The site on this target, a Clostridiaceae protein annotated as lactate dehydrogenase, posed a problem of burial: its helices were largely hydrophobic, with scattered polar side chains among them. A binder had to cover the greasy surface without leaving those polar groups stranded. No binding was measured, and every structure and outcome here was computed.

Target sequence: MNNVAWIEYVGYLASILIGISMFMKDIVKLRFINLSGAILFTVYGFIIKSYPVAIVNLIISFTNIYYLFKMYNNDSK

Starting minibinder: SEKKKIVALIMSLINLLKILVQIVIEDDDDDIKDEVKKILKKIQKLVKKYGKEVDLDLDFDVDNEDDDDDLLEDLRKAYFKAFAKFIEINQ

Co-folded model of the target and the binder:
Amino acid sequence: MNNVAWIEYVGYLASILIGISMFMKDIVKLRFINLSGAILFTVYGFIIKSYPVAIVNLIISFTNIYYLFKMYNNDSK
Amino acid sequence: SEKKKIVALIMSLINLLKILVQIVIEDDDDDIKDEVKKILKKIQKLVKKYGKEVDLDLDFDVDNEDDDDDLLEDLRKAYFKAFAKFIEINQ
């Protein structure tokens, strides 16, 4: 089966977004950017058939979504 | 490759550690903090075990609580070690 070059770019983009979030102090921006990277890494994991990678990044994604909703609910009030 | 999958898993687990540390810093609920701290220790063991599989020496300790900023910095350094390996393996 052919390795698709585009999927490797998805992996790199995901890794870079997660890496950028490692430098952030603003928890809202951090979680938003980290969520973006985690979603991409979930897709990456499924396509390369590394299901542990996909599952871990799914957990990260749901955690980020939960805490973003928690923060927005507090702010909206 | 299998090594690339392992490095991707390490990066993912370090990211999960970072997210959980942020929860410990931010959340006021002691029950959530205690539960998250237990999970941190388990994930650290996995990360260090898989790091040995791909010749990564990952230098962090979630039990060292001298300063939250120091732990976050160590996790950031560990993440970029794994990221460098991820790029290196791109074959």
């Amino acid at each position: 089966m052919n390795n698709v070059a585009w999927i490797e770019y998805v992996g790199y983009l995901a890794s870079i977004l997660i890496g950028i979030s490692m430098f952030m102090k603003d928890i809202v921006k951090l979680r938003f950017i980290n969520l973006s990277g985690a979603i991409l890494f979930t897709v990456y994991g499924f396509i390369i058939k590394s299901y542990p990678v996909a599952i871990v990044n799914l957990i990260i994604s749901f955690t980020n979504i939960y805490y973003l909703f928690k923060m927005y609910n507090n702010d909206s009030k | 490759s299998e090594k690339k999958k392992i490095v991707a898993l390490i990066m993912s687990l370090i990211n999960l550690l970072k997210i959980l540390v942020q929860i410990v810093i931010e959340d006021d609920d002691d029950d959530i903090k205690d539960e998250v701290k237990k999970i941190l220790k388990k994930i650290q063991k996995l990360v260090k075990k898989y790091g040995k599989e791909v010749d990564l020496d990952l230098d962090f300790d979630v039990d060292n609580e001298d300063d939250d900023d120091d732990l976050l910095e160590d996790l950031r350094k560990a993440y970029f070690k794994a990221f460098a390996k991820f790029i290196e393996i791109n074959q």

The 91-residue binder met the target mainly through its first and third helices. Each variant was compared with the incumbent, the best design up to then, and its edits were carried forward only if it replaced that design.

## Variant 1

The edit was K to Y at position 18, where lysine lay against target M22 and hydrogen-bonded to its backbone. Predicted affinity increased, and this variant became the incumbent. Y18 kept both interactions, while binder N15 gained contact with M22 and binder R76 bonded to its backbone. An aromatic ring probably suited the methionine better than a flexible, charged chain.

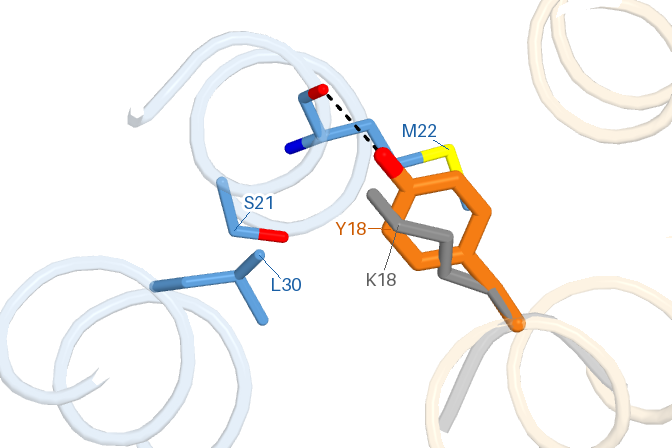
K to Y at position 18 near target M22 and L30, with the old side chain gray, the new one orange and target residues blue. The close-ups each come from a single predicted structure, whose polar contacts are dashed; the text counts only contacts that most of the models share.

## Variant 2

Y to F at position 79 altered a residue that covered target I18, G19 and M22 and hydrogen-bonded to the S15 backbone. Predicted affinity held steady. F79 lost the bond but touched all four residues, suggesting that the ring mattered more than the hydroxyl.

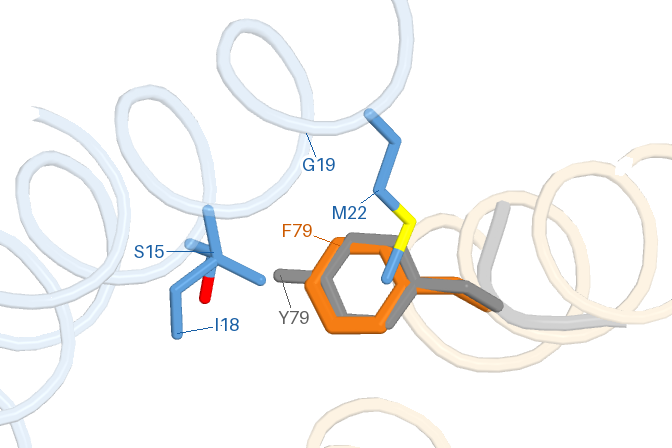
Y to F at position 79 near target S15, I18, G19 and M22.

## Variant 3

The edits were A to M at position 8, L to Y at 13, L to I at 16 and F to Y at 86. The first three sites touched target V53, V56 and I60 respectively, and F86 touched target Y12, F41 and Y44.

Together they decreased predicted affinity. M8 added target Y44 and I48, but Y86 kept only Y12, and binder M11 left target F41. Disrupted aromatic packing may have outweighed the gains.

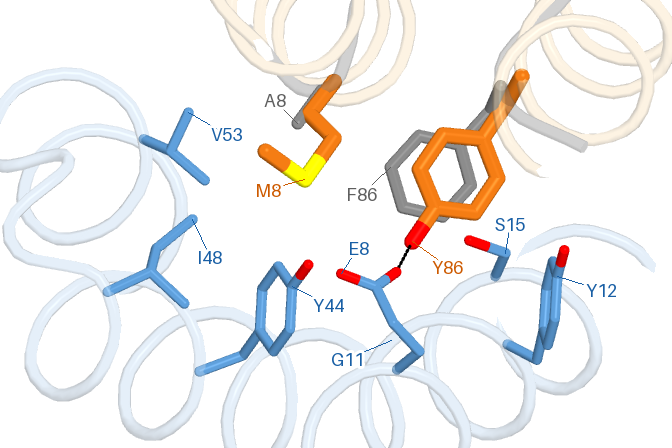
F to Y at position 86 and A to M at 8 near target Y12, Y44 and V53.

## Variant 4

L to Y at position 9 replaced a leucine resting on target P52 and V53. There was little change in predicted affinity. Y9 kept P52 and traded V53 for V56, apparently an even exchange.

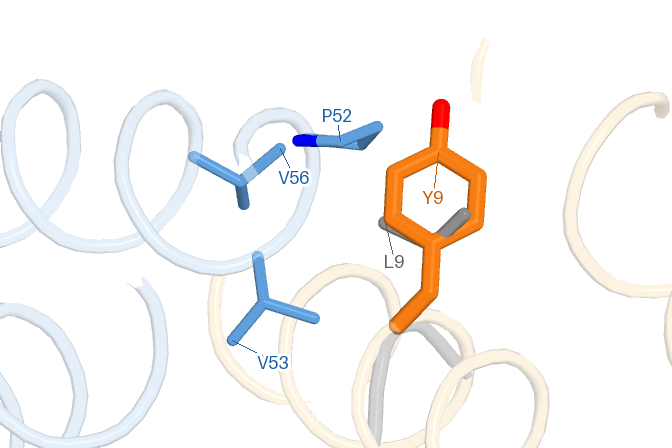
L to Y at position 9 near target P52, V53 and V56.

## Variant 5

Q to R at position 22 lengthened a side chain that met target I27. Predicted affinity stayed level. R22 also reached target L30, but the added contact brought no evident benefit.

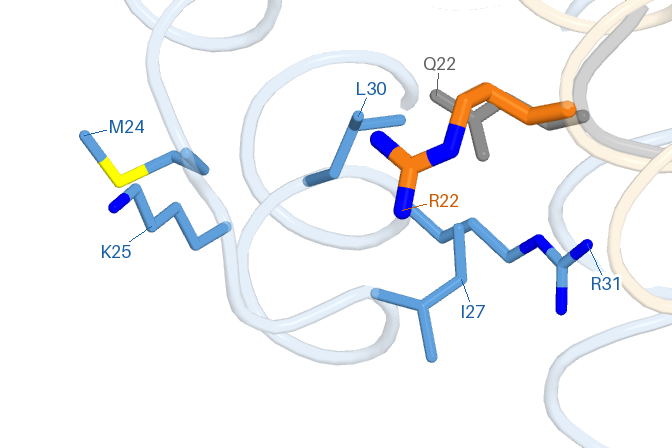
Q to R at position 22 near target I27, L30 and R31.

## Variant 6

This variant combined K to Q at position 4, L to M at 16, I to Y at 23 and F to M at 86. K4 formed a salt bridge with target E8, L16 met target I60, I23 met target Y67, and F86 lay against the three target aromatics.

Predicted affinity decreased. M16 added target I59 and Y23 kept Y67, but Q4 had no lasting contact and M86 exchanged target F41 for G11. Losing the charge pair or the ring could have been responsible.

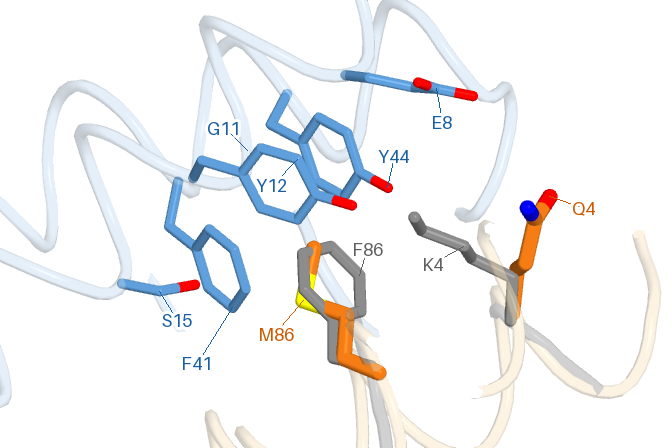
F to M at position 86 and K to Q at 4 near target E8, Y12 and F41.

## Variant 7

F to K at position 83 put a charge in place of a ring lying on target S15 and I16. The edit left predicted affinity about the same. K83 retained both contacts, perhaps through the hydrocarbon part of its chain.

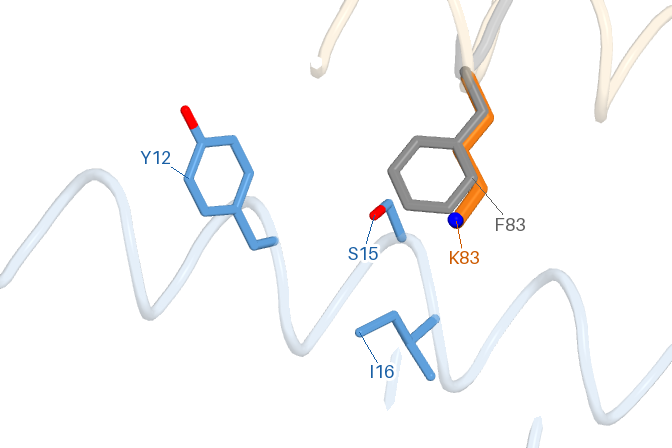
F to K at position 83 near target S15 and I16.

## Variant 8

The edits were K to A at position 5, L to Y at 9, D to E at 27 and Q to N at 91. K5 touched target I48 and S50, hydrogen-bonding to the I48 backbone, and L9 touched target P52 and V53. D27 grazed target Y67 and K70, while Q91 had no stable partner.

Predicted affinity increased, and all four edits entered the incumbent. A5 and E27 made little contact, Y9 covered target P52 and V56, N91 met target E8, and binder K4 gained a hydrogen bond to target Y12. Since Y9 alone had been neutral, the gain presumably needed at least one other edit.

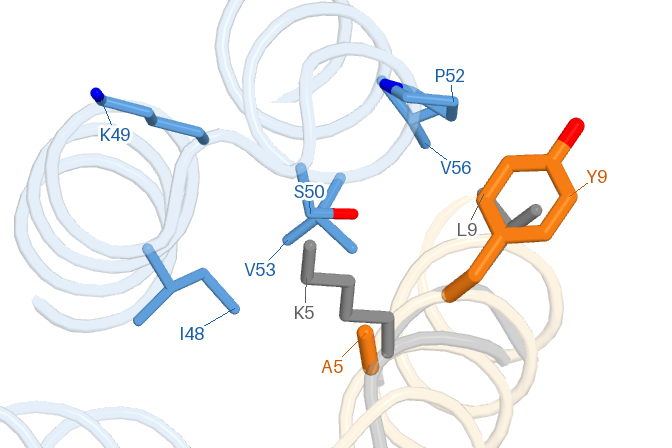
L to Y at position 9 and K to A at 5 near target I48, P52 and V56.

## Variant 9

Y to S at position 9 came with Q to D at 22, E to D at 26 and F to I at 83. On the target, Y9 covered P52 and V56, Q22 met I27 and L30, E26 paired with R31, and F83 met S15 and I16.

A decrease in predicted affinity followed. S9 and D22 hardly reached the target, D26 lost the salt bridge, and I83 kept only S15. The replacements were probably too short.

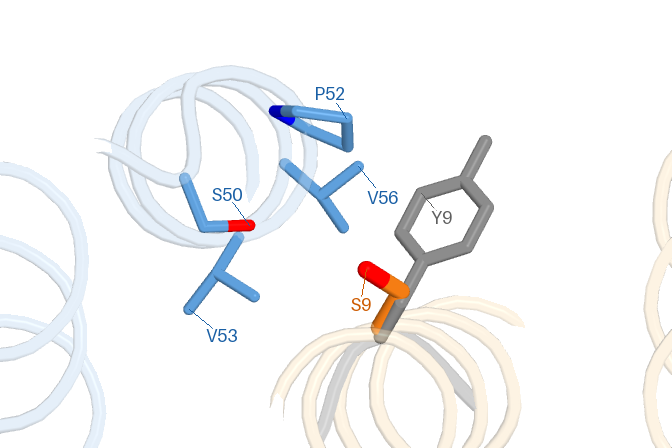
Y to S at position 9 near target P52, V53 and V56.

## Variant 10

F to K at position 83 was tried on the new incumbent, where the ring still lay on target S15 and I16. Again predicted affinity hardly moved. K83 kept both contacts, so an aromatic seemed unnecessary here.

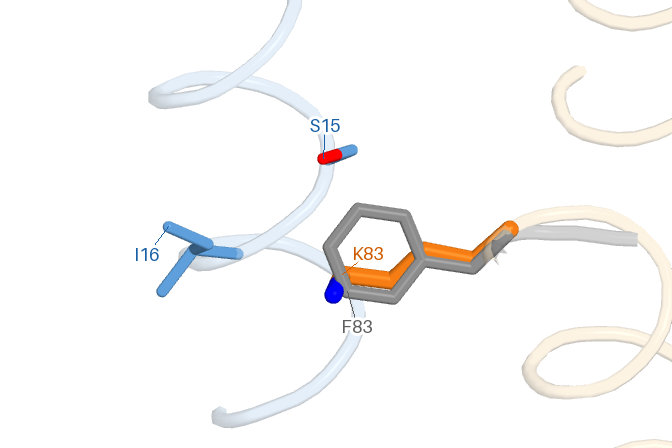
F to K at position 83 beside target S15 and I16.

## Variant 11

The edits were A to I at position 8, I to P at 23, F to I at 86 and N to L at 91. The old residues touched, in order, target V53, Y67, the aromatic cluster and E8.

Predicted affinity decreased sharply. I8 added target F41 and Y44, but I86 only brushed Y12 and L91 lost its partner. P23 still met Y67, although proline may have distorted the helix, as binder E26 lost its salt bridge to target R31.

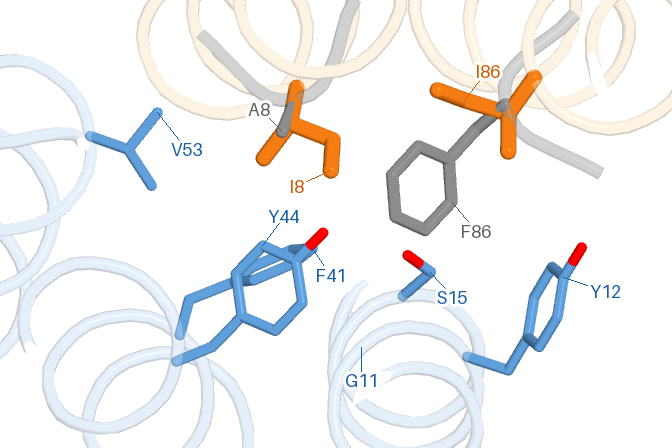
A to I at position 8 and F to I at 86 near target Y12, F41 and Y44.

## Variant 12

N to F at position 15 replaced an asparagine that sat among target I18, M22 and I60 and hydrogen-bonded to target N34. This single edit caused a large decrease in predicted affinity. F15 touched I18, N34 and I60 but lost M22 and the bond. Binder M11, I19 and Q22 also lost target F41, T63 and I27 respectively, suggesting that the bulky ring unseated the helix.

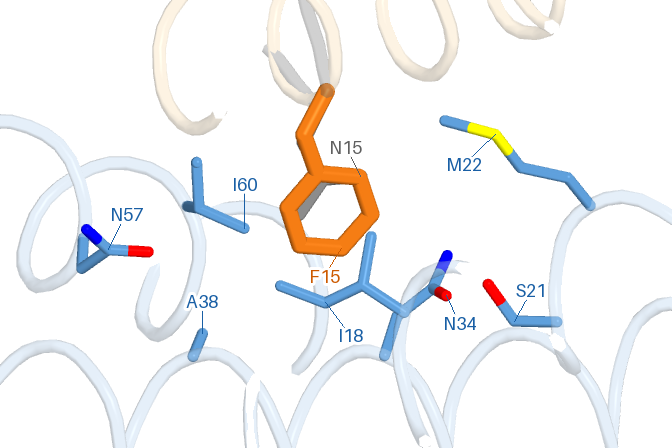
N to F at position 15 near target I18, M22, N34 and I60.

## Variant 13

This variant made L to F at position 13, N to Q at 15, Y to L at 18 and F to Y at 86. L13 touched target V56, N15 bonded to target N34, Y18 bonded to the target M22 backbone, and F86 met the aromatic cluster.

The decrease in predicted affinity was large. F13 kept V56, L18 lost the backbone bond, and Y86 bonded to target Y44 but left F41. Q15 preserved the N34 bond yet lost M22, while binder I19 again left target T63. Extra length at 15 was one plausible cause.

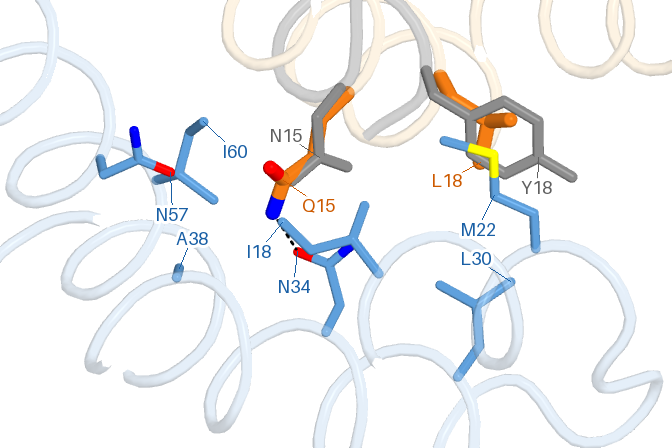
N to Q at position 15 and Y to L at 18 near target M22 and N34.

## Variant 14

The edits were A to G at position 8, I to V at 19, Q to I at 22 and F to I at 86. On the target, A8 met V53, I19 met I60 and T63, Q22 met I27 and L30, and F86 met the aromatic cluster.

Predicted affinity decreased. I22 kept its partners, but V19 lost I60, and G8 and I86 made only faint contact. The smaller side chains probably left gaps.

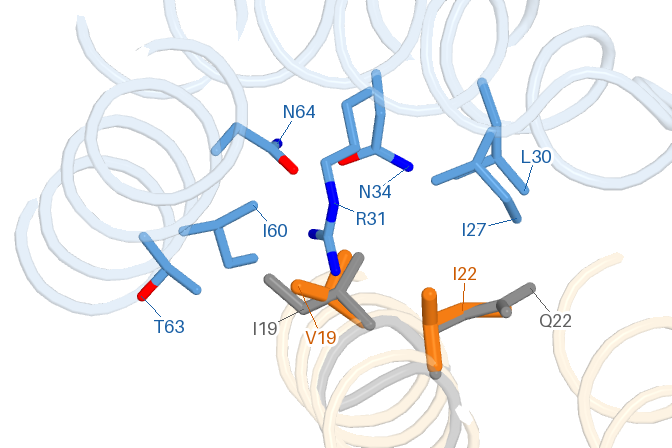
I to V at position 19 and Q to I at 22 near target I27, I60 and T63.

## Variant 15

S to N at position 12 accompanied Y to N at 79, F to D at 83 and F to S at 86. S12 touched target V56 and hydrogen-bonded to target N57, while the three rings covered the target from Y12 to M22, plus F41 and Y44.

Predicted affinity decreased steeply. N12 kept the N57 bond and D83 bonded to target S15, but N79 retained only M22 and S86 lost contact. Hydrogen bonds apparently could not replace so much hydrophobic packing.

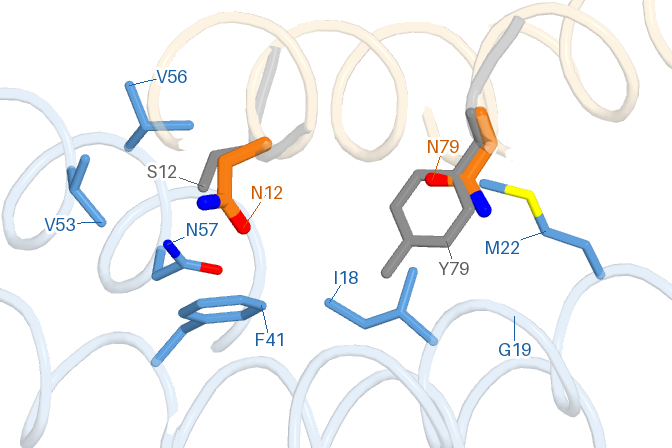
S to N at position 12 and Y to N at 79 near target M22, V56 and N57.

## Variant 16

The edits were Y to F at position 9, N to H at 15, R to E at 76 and Y to H at 79. On the target, Y9 covered P52 and V56, N15 bonded to N34, R76 touched F23 and bonded to the M22 backbone, and Y79 spanned S15 to M22.

The set greatly decreased predicted affinity. F9 added target V53, but E76 lost F23 and its bond, and H79 left G19. H15, like Q15, bonded to N34 while losing M22, again hinting that size mattered there.

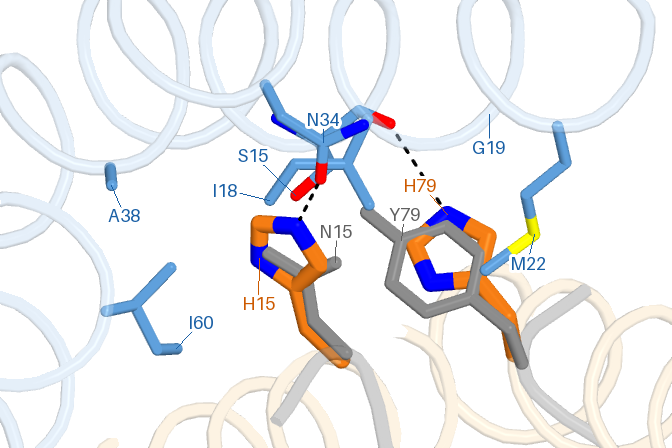
N to H at position 15 and Y to H at 79 near target G19, M22 and N34.

## Variant 17

R to V at position 76 was combined with F to N at 80, F to I at 83 and N to R at 91. On the target, R76 engaged M22 and F23, F80 covered G19 and F23, F83 met S15 and I16, and N91 met E8.

Predicted affinity decreased. I83 kept its contacts, but V76 lost the backbone bond, N80 scarcely reached F23, and R91 formed no lasting pair with E8. Looser packing around F23 may have contributed.

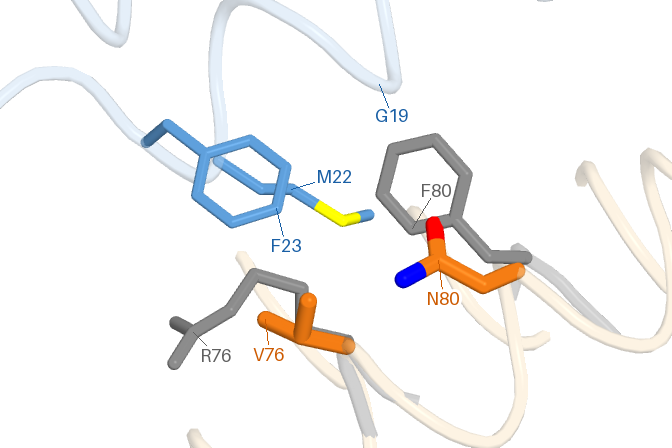
R to V at position 76 and F to N at 80 near target G19, M22 and F23.

## Variant 18

Q to R at position 22 was retried, with glutamine now touching target I27 and L30. Predicted affinity was essentially unchanged. R22 kept only L30, suggesting that this position's contact with I27 counted for little.

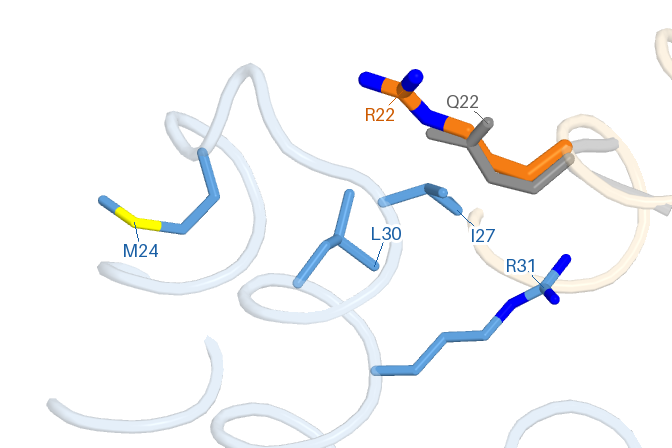
Q to R at position 22 beside target I27 and L30.

## Variant 19

The edits were K to I at position 4, I to V at 19, Q to H at 22 and Y to A at 79. On the target, K4 bonded to E8 and Y12, I19 met I60 and T63, Q22 met I27 and L30, and Y79 spanned S15 to M22.

The result was a decrease in predicted affinity. H22 kept its partners, but I4 lost both bonds, V19 left I60 and A79 held only M22. Binder F80 also lost target G19 and F23, so the ring at 79 may have supported its neighbor.

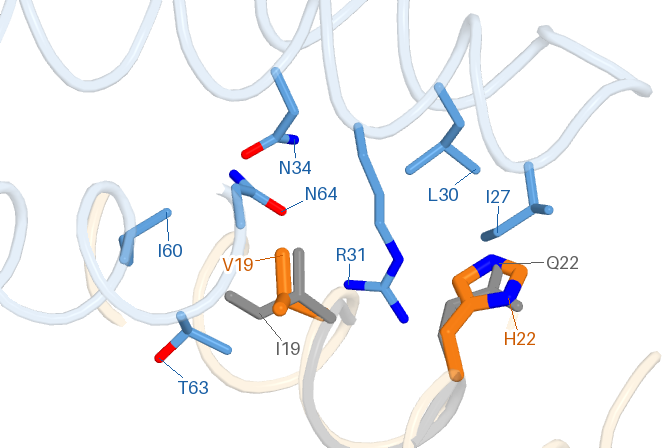
I to V at position 19 and Q to H at 22 near target L30, I60 and T63.

## What the predictions favored

The best design was variant 8, which carried A5, Y9, Y18, E27 and N91. Its predicted affinity was far higher than that of the start, and its interface was modelled with confidence.

Final sequence: SEKKAIVAYIMSLINLLYILVQIVIEEDDDDIKDEVKKILKKIQKLVKKYGKEVDLDLDFDVDNEDDDDDLLEDLRKAYFKAFAKFIEINN

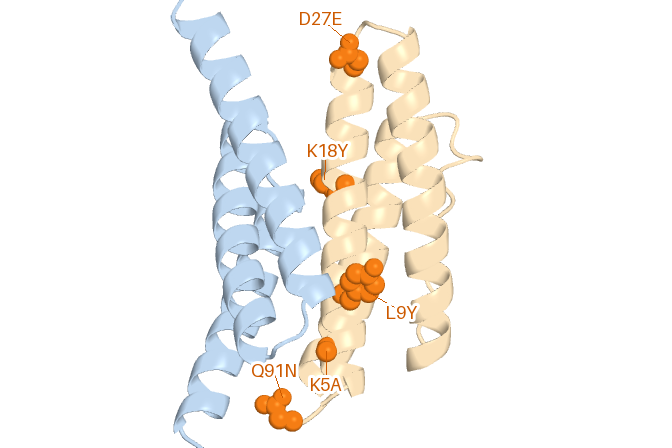
The final complex, with the target pale blue, the binder pale orange and side chains that differ from the start as orange spheres.

The clearest preferences were at binder positions 18 and 15. The predictions favored tyrosine over lysine at 18, against target M22, and a compact asparagine at 15, bonded to target N34. All three variants with a larger residue at 15 fared much worse, even those that kept the bond.

Evidence from combined edits pointed to rings at binder positions 79 and 80 over target G19, M22 and F23, and to phenylalanine at 86 against target Y12, F41 and Y44. Every variant that replaced F86 decreased predicted affinity, though none changed it alone. Similar evidence favored a large hydrophobic residue at 9, isoleucine at 19, R76 at the target M22 backbone, and the salt bridges from binder K4 and E26 to target E8 and R31.

Binder positions 22 and 83 tolerated arginine and lysine respectively, and 79 did not need its hydroxyl. The changes to avoid, on these predictions, were bulk at 15, small or polar replacements for the rings at 79, 80 and 86, and probably proline in the first helix.